# Antibody substitutions against a DUF2508 protein

The target is a DUF2508 domain-containing protein from Anaerobranca.

Target sequence: MKEILELSKQLQEAIKRRDQYELQANLVDKELFDAIYSKYLAEVEYINYIIKQAKALYDREDFHILRKKKNGRKIK

Starting Fv, numbered sequentially along each chain: VH: EVQLQESGPSLVKPSQTLSLTCSVTGDSITILLFSWIRKFPGNKLEYMGYIDFYGDAEYHPSLKSRISITRDTSKNQYYLQLNSVTTEDTATYYCASGNNRVWGAGTTVTVSS VL: DIVLTQSPATLSVTPGDSVSLSCRASQSIFNALHWYQQKSHESPRLLIKYASELESGIPSRFSGSGSGTDFTLSINSVETEDFGMYFCQQSLETLYTFGGGTKLEIK

The two are predicted to dock like this:
Amino acid sequence: MKEILELSKQLQEAIKRRDQYELQANLVDKELFDAIYSKYLAEVEYINYIIKQAKALYDREDFHILRKKKNGRKIK
Amino acid sequence: EVQLQESGPSLVKPSQTLSLTCSVTGDSITILLFSWIRKFPGNKLEYMGYIDFYGDAEYHPSLKSRISITRDTSKNQYYLQLNSVTTEDTATYYCASGNNRVWGAGTTVTVSS
Amino acid sequence: DIVLTQSPATLSVTPGDSVSLSCRASQSIFNALHWYQQKSHESPRLLIKYASELESGIPSRFSGSGSGTDFTLSINSVETEDFGMYFCQQSLETLYTFGGGTKLEIK
């Protein structure tokens, strides 16, 4: 699943950026803090978006698999 | 460097409210996410919830009905309230920040008659 | 809710042994899995971040592997200071969860 692997890579990078912004926010003055916090929030929303996209792809793949082999029986 | 220290009662009676304070000291104390975590006698950890920079809190679903996390930024203090406690709330309570890189020393609370 | 299941609950070993600790997630958490050590009377200490990245100052005998739902913490040649509790924690969501822990104890 190339699409899933690409989303996974994007998600891993976004998680690291979110966490780095959280650490940076503790070290900056007020003017820079607002910019860093805005970036933190943007990564939080981006992570939520990627998770939603990944779940949509898994649901399509899971539905296909479930129709063929779920618990050794076809899904009705 | 940021330092965290929990304080509050060591003994609370069932049905009462447990109230804890975390005092924050250090060079830079702007904190995006501030968390409460507890460790039960069986050595299990539970992430109770967090409060963000704007004062909005999120709670573990199992605690949502009886937990409150608040703060007073003028005092650099963060608070935990846990209502209607039972003996199952006996634990060591920690505050933490910085992606769980900075932890307080913990305070042990016993819930007993 | 993302549930993390750690096994075994207790691991009894002799110093010098190599060991592996398991953490399994109830759904894919990608690489958002971190390992902590907690010794008696201490606060937890971060060992491994993002499944496999060694935290600064942590001895190289610690390593992590896995992604998705299955994760492993490995300790090559356990030393006496390594005995204690080990926890995994997910950060896919900002409302974190911890595993139930593995106790590493001297045989």

All structures and binding effects here are computed, reflecting how a model rates each interface rather than anything measured.

## Heavy CDR-H3 and CDR-H2

Heavy R101K scores about the same as the starting design, our parent sequence for now. In CDR-H3, the arginine lies against target L23, while lysine only grazes it. That contact seems to matter little, and R101 stays.

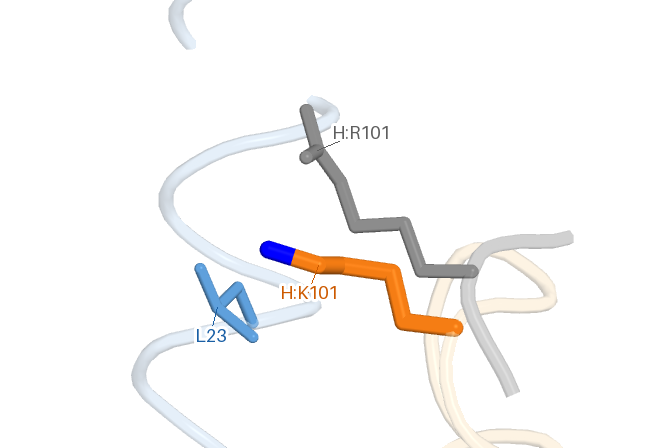
Heavy R101K beside target L23, with the old side chain in gray, the new one in orange and target residues in blue. These views use one predicted model apiece and draw its polar contacts as dashes; the text follows the consensus of the predictions, so the two can differ.

Heavy F53M also leaves predicted binding unchanged. This CDR-H2 phenylalanine rests against the aromatic target residues F33 and Y37. Methionine is likewise hydrophobic, but the model cannot place this variant reliably, so its contacts are unknown. The parent sequence keeps F53.

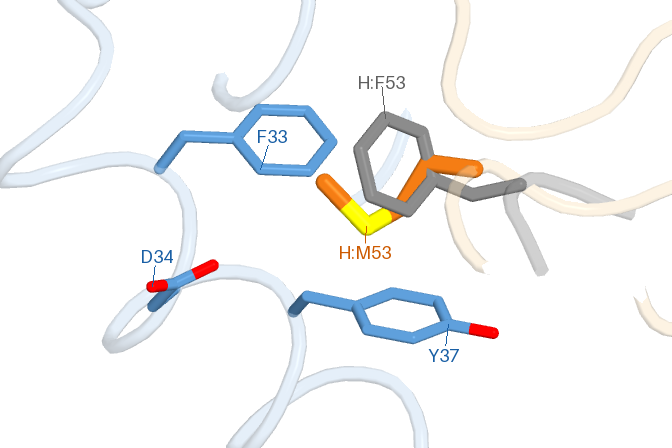
Heavy F53M with target F33, D34 and Y37.

## Light CDR-L3 and heavy CDR-H2

Light L92T scores level with the parent sequence. Both residues touch target I51 from CDR-L3, so the smaller threonine may offer enough nonpolar surface. Elsewhere, heavy N99 loses its hydrogen bond to the target D19 backbone and heavy R101 leaves target L23, at no apparent net cost. The substitution is not kept.

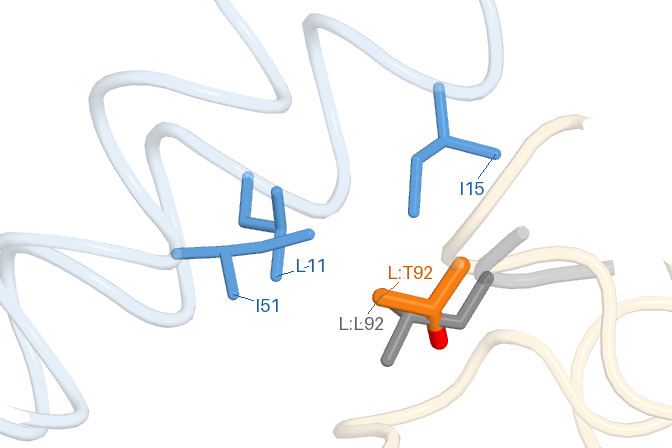
Light L92T with target L11, I15 and I51.

With heavy Y54K, predicted binding is stronger. The CDR-H2 tyrosine sits against target Y37, as does the lysine, and heavy L33 gains contact with target Y40. A long, flexible side chain can lie along an aromatic ring and may let the neighboring loop settle, though the contacts explain little of the gain. Y54K joins the parent sequence.

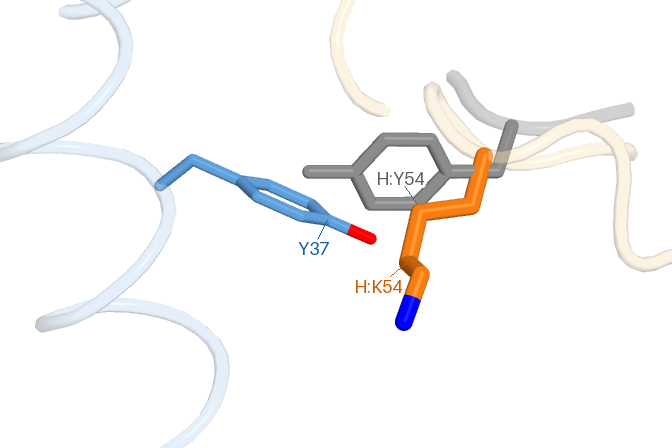
Heavy Y54K next to target Y37.

## Light CDR-L2 and other sites facing target K16 to E22

Heavy L33F/light Y50F scores far below the parent sequence. Heavy L33, in CDR-H1, touches target E22 and Y40, while light Y50, in CDR-L2, lies against target K16 and hydrogen-bonds to D19. The variant has no dependable modelled structure. Phenylalanine adds bulk at the first site and removes the bonding hydroxyl at the second, and either could be responsible. Both are dropped.

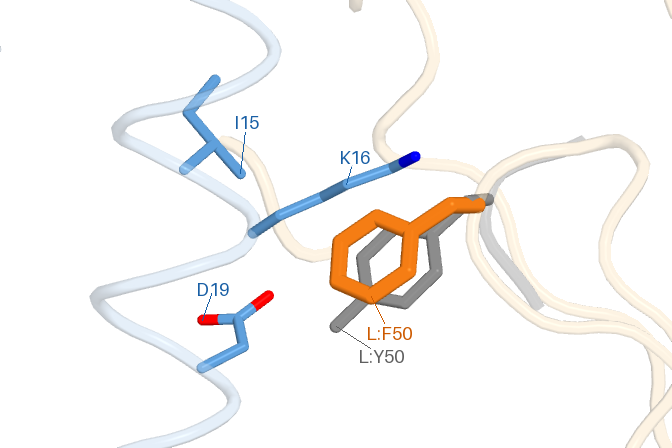
Light Y50F with target I15, K16 and D19.

Predicted binding is also much weaker for light Y50V/L92W. Valine cannot reproduce the tyrosine's hydrogen bond to target D19. Tryptophan may crowd the spot where light L92 touches target I51 and bonds through its backbone to R18. With an uncertain pose and simultaneous substitutions, the causes cannot be separated, and neither is retained.

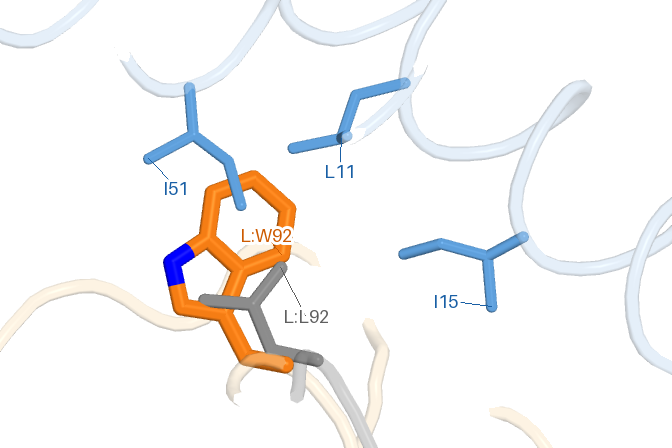
Light L92W with target L11, I15 and I51, the variant laid onto the earlier design's pose.

## Heavy CDR-H1 and light CDR-L1 and CDR-L3

Heavy S28D/light N31P scores below the parent sequence. The CDR-H1 serine skims target N26, L27 and V28, whereas aspartate makes no lasting contact. In CDR-L1, proline touches target Q12 just as asparagine does.

The surroundings shift too. Light F30 trades target S8 for Q12 and light Y50 gains contact with target D19, while heavy L33 and N99 lose contact with target Y40 and D19, respectively. Proline's rigid backbone might reshape its loop, but the new charge could also contribute. The pair is discarded.

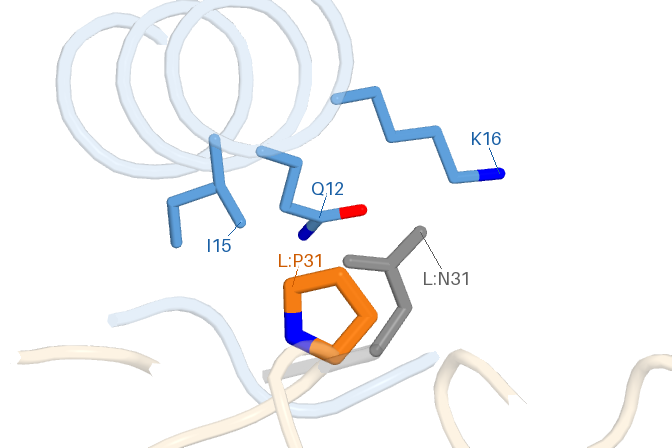
Light N31P with target Q12, I15 and K16.

Heavy S28P makes no real difference to predicted binding. The serine's faint contact with target N26 to V28 disappears, which suggests that this side chain contributes little. The parent sequence is unchanged.

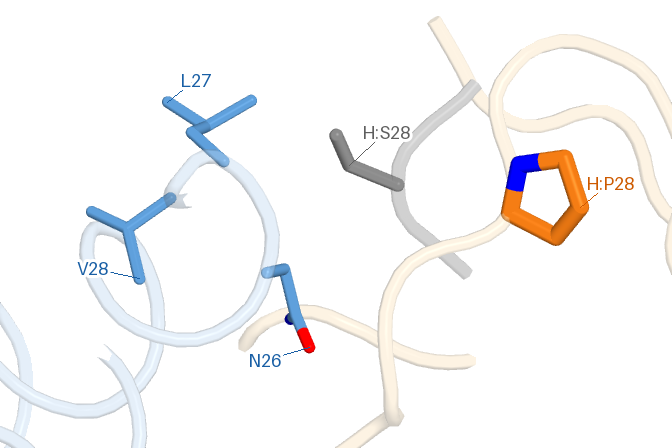
Heavy S28P near target N26, L27 and V28.

For light S91D, predicted binding is weaker. This CDR-L3 serine hydrogen-bonds to target R18 through its backbone. An acid near an arginine sounds attractive, but target D19 is also close, and there may be little room for a larger, charged group. The variant's pose is too uncertain to check that idea. S91 stays.

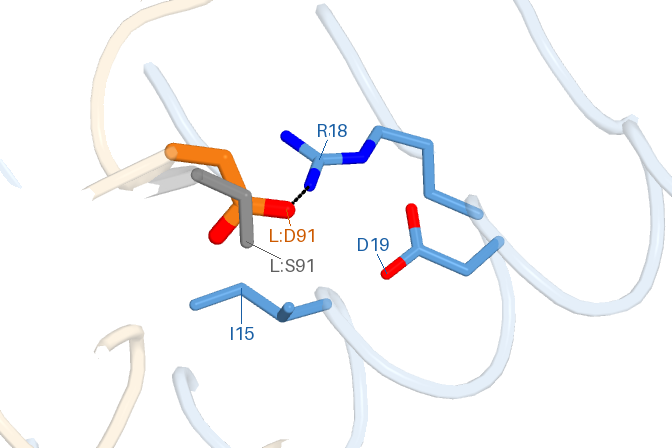
Light S91D with target I15, R18 and D19.

Heavy L33F/light N31L scores below the parent sequence. The original residues meet target E22 and Y40 on the heavy side and target Q12 on the light side, and the variant cannot be positioned with confidence. Phenylalanine may be too bulky, and leucine lacks an amide to pair with glutamine. Both variants containing L33F lose ground, but neither isolates it. This pair is left behind.

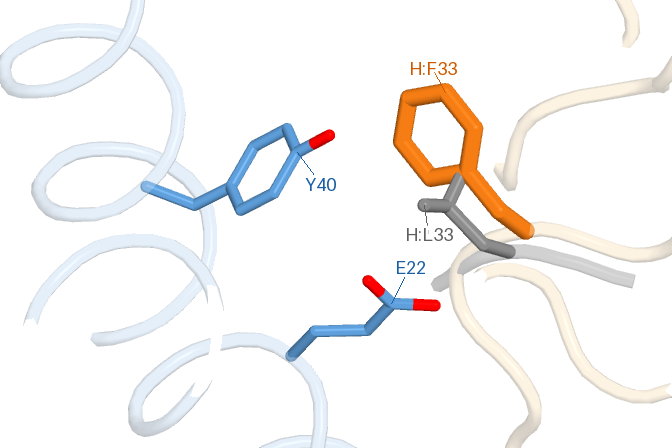
Heavy L33F with target E22 and Y40.

Heavy I31R/light F30W scores far above the parent sequence. In CDR-L1, phenylalanine touches target S8 and L11. Tryptophan keeps those contacts, reaches target A54 and hydrogen-bonds to S8, a good match for a larger ring carrying an NH donor. In CDR-H1, isoleucine just brushes target N26, and arginine brushes N26 and F33.

The tryptophan has the more visible explanation, but neither substitution is tested alone, so the credit belongs to the pair. Both enter the parent sequence.

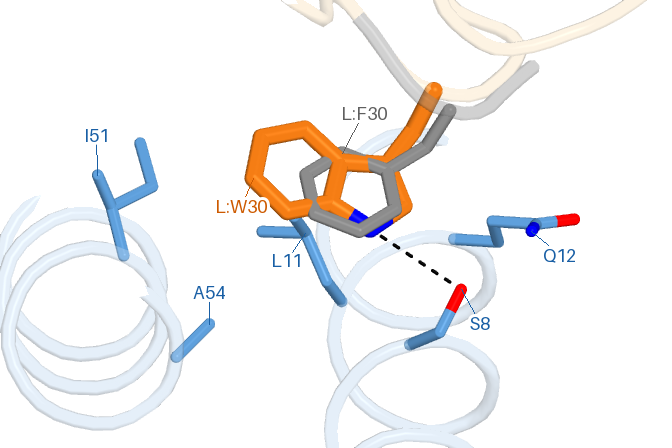
Light F30W with target S8, L11, Q12, I51 and A54.

## The heavy-chain loops and light CDR-L3

Heavy N99I weakens predicted binding. In the current parent sequence, this CDR-H3 asparagine touches target D19 and L23 and hydrogen-bonds to E22 through both side chain and backbone. Isoleucine retains only the D19 contact. Placing a nonpolar group among these acids probably sacrifices useful hydrogen bonding, and N99 is kept.

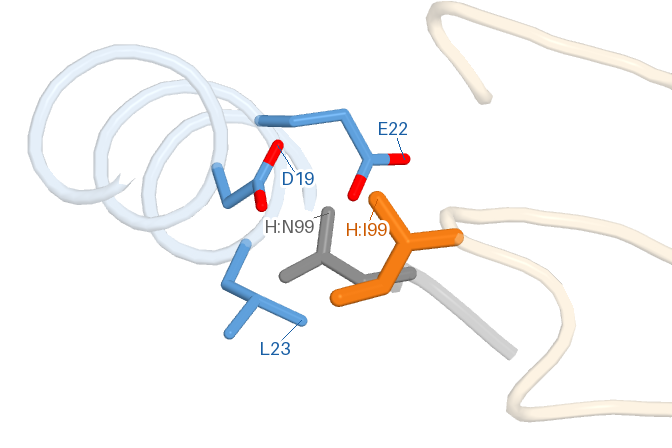
Heavy N99I with target D19, E22 and L23.

Heavy I29E/light L92Q falls far below the parent sequence in score. Neither residue at heavy 29, in CDR-H1, holds a contact with the target. Light Q92 preserves the leucine's backbone bond to target R18 and its contact with I51. Elsewhere, light W30 loses its hydrogen bond to target S8, and heavy D52 gains one to target Y37.

Those changes hardly account for such a drop. Heavy I29 may support its loop from within, where a charge would be disruptive, but glutamine could also be at fault. Neither is adopted.

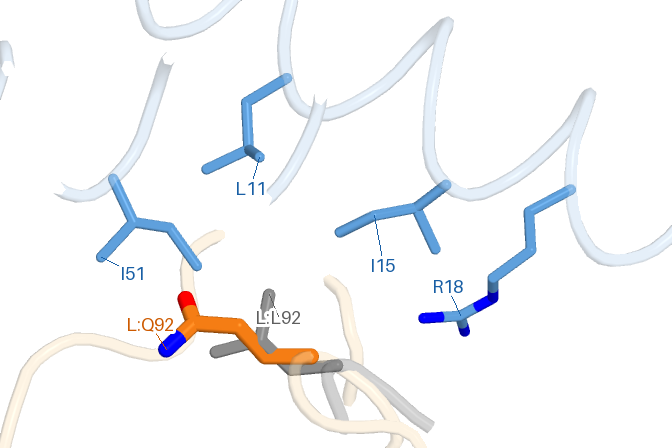
Light L92Q with target L11, I15, R18 and I51.

Heavy F53M, now made alongside heavy Y54K/I31R and light F30W, scores above the parent sequence. Phenylalanine touches target F33 and Y37, and methionine extends that patch to E22, A25 and Y40. Backbone hydrogen bonds also appear from heavy S28 and R31 to target N26, and heavy D52 bonds to target Y37.

The flexible chain may fit between the target helices better than a rigid ring. Since the same substitution was neutral earlier, its benefit seems to depend on the intervening changes. F53M is carried forward.

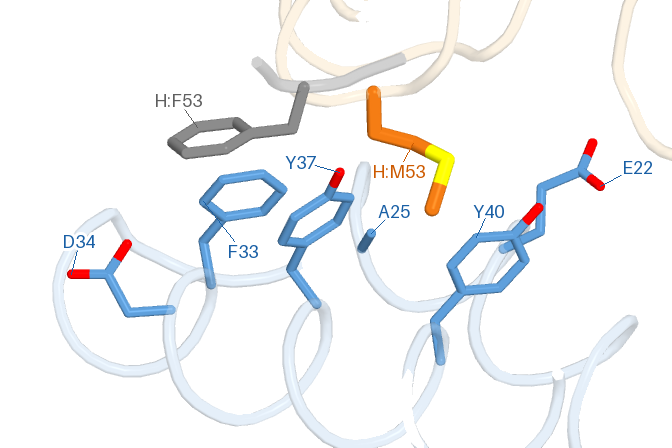
Heavy F53M with target E22, A25, F33, D34, Y37 and Y40.

Predicted binding holds steady with heavy S28A. The hydrogen bond to target N26 comes from the backbone, so alanine makes it just as serine does. The hydroxyl appears dispensable, but without a gain the parent sequence keeps serine.

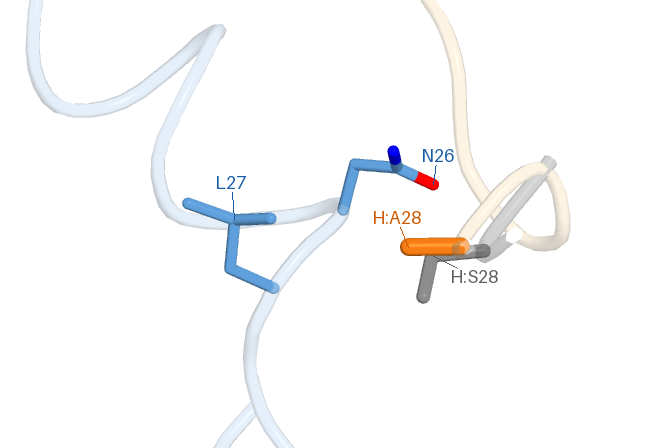
Heavy S28A with target N26 and L27.

Heavy D52T/light S91F gives much weaker predicted binding. In CDR-H2, heavy D52 touches and hydrogen-bonds to target Y37, while the light S91 backbone bonds to target R18. No trustworthy pose emerges for the variant. Threonine removes the carboxylate, and phenylalanine may overfill the serine's site. Crowding would fit the S91D result too, although this pair cannot establish it. Both are rejected.

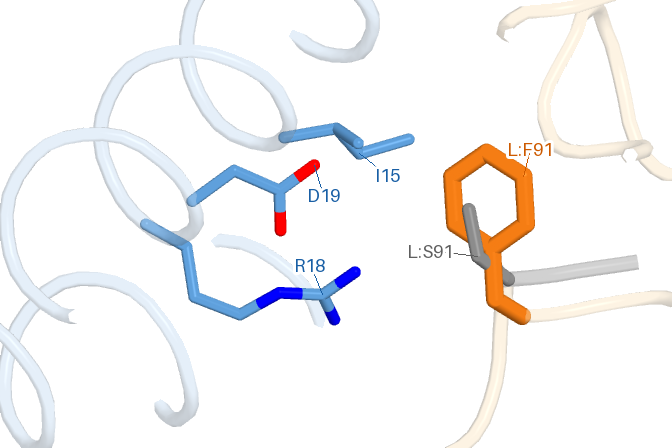
Light S91F with target I15, R18 and D19.

## The edges of CDR-L1 and CDR-H2

Light S28N scores on a par with the parent sequence. The CDR-L1 serine has no persistent target contact, while asparagine hydrogen-bonds to target Y58. Heavy K54 also forms a salt bridge with target D34. These peripheral bonds may merely replace interactions with water, and the substitution is not kept.

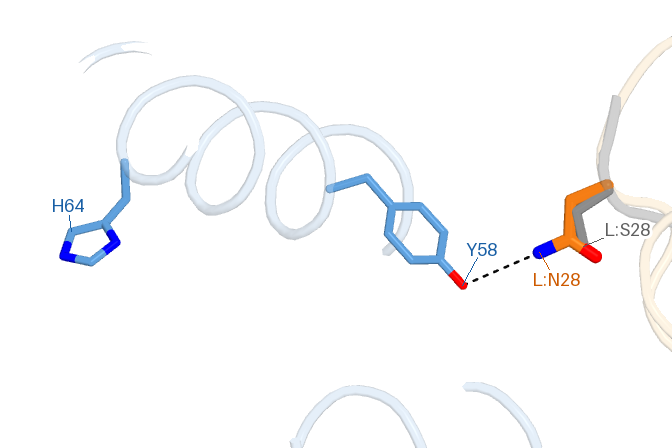
Light S28N with target Y58 and H64.

Heavy D56Y leaves predicted binding about where it was. Both aspartate and tyrosine make only glancing contact with target Y37 from CDR-H2. Heavy K54 gains contact with target F33 and a salt bridge to D34, again with no benefit, so D56 stays.

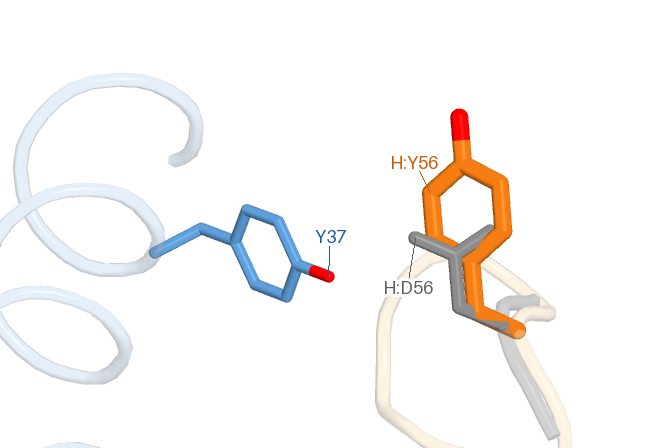
Heavy D56Y near target Y37.

## What this target wants from a binder

The best design carries heavy I31R/F53M/Y54K and light F30W. It scores far above the starting design, with a confidently modelled interface.

Final sequence: VH: EVQLQESGPSLVKPSQTLSLTCSVTGDSITRLLFSWIRKFPGNKLEYMGYIDMKGDAEYHPSLKSRISITRDTSKNQYYLQLNSVTTEDTATYYCASGNNRVWGAGTTVTVSS VL: DIVLTQSPATLSVTPGDSVSLSCRASQSIWNALHWYQQKSHESPRLLIKYASELESGIPSRFSGSGSGTDFTLSINSVETEDFGMYFCQQSLETLYTFGGGTKLEIK

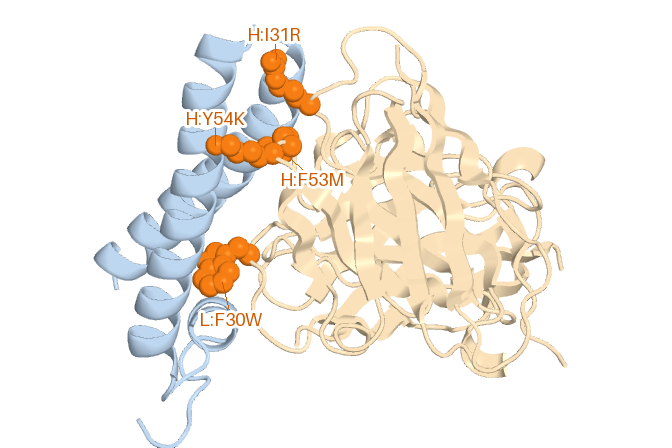
The final complex, with the target in pale blue, the binder in pale orange and side chains that differ from the start as orange spheres.

On the heavy side, the predictions favor long, flexible side chains around the target's aromatic patch. Heavy M53 spans target E22, A25, F33, Y37 and Y40, and heavy K54 lies against target Y37, which also hydrogen-bonds to heavy D52. Heavy R31 reaches target K30 and F33 and bonds to N26 and the V28 backbone. Near target E22, the preference is for a polar hydrogen-bonding residue such as heavy N99.

On the light side, the favored arrangement has a large aromatic donor, light W30, at target S8, L11 and A54, though its gain is shared with heavy R31. Light N31 pairs with target Q12, light Y50 with target D19, and light E53 with target K16. A small light S91 and a modestly sized light 92 present their backbones to target R18.

The predictions argue most directly against aspartate at light 91 and isoleucine at heavy 99. Evidence from paired substitutions also counsels against extra bulk at heavy 33 or light 91 and 92, charge at heavy 29, and replacing heavy D52, light N31 or light Y50. Extra bonds at the rim bring no predicted gain here, while a neutral substitution within the interface can be worth retesting after other positions change.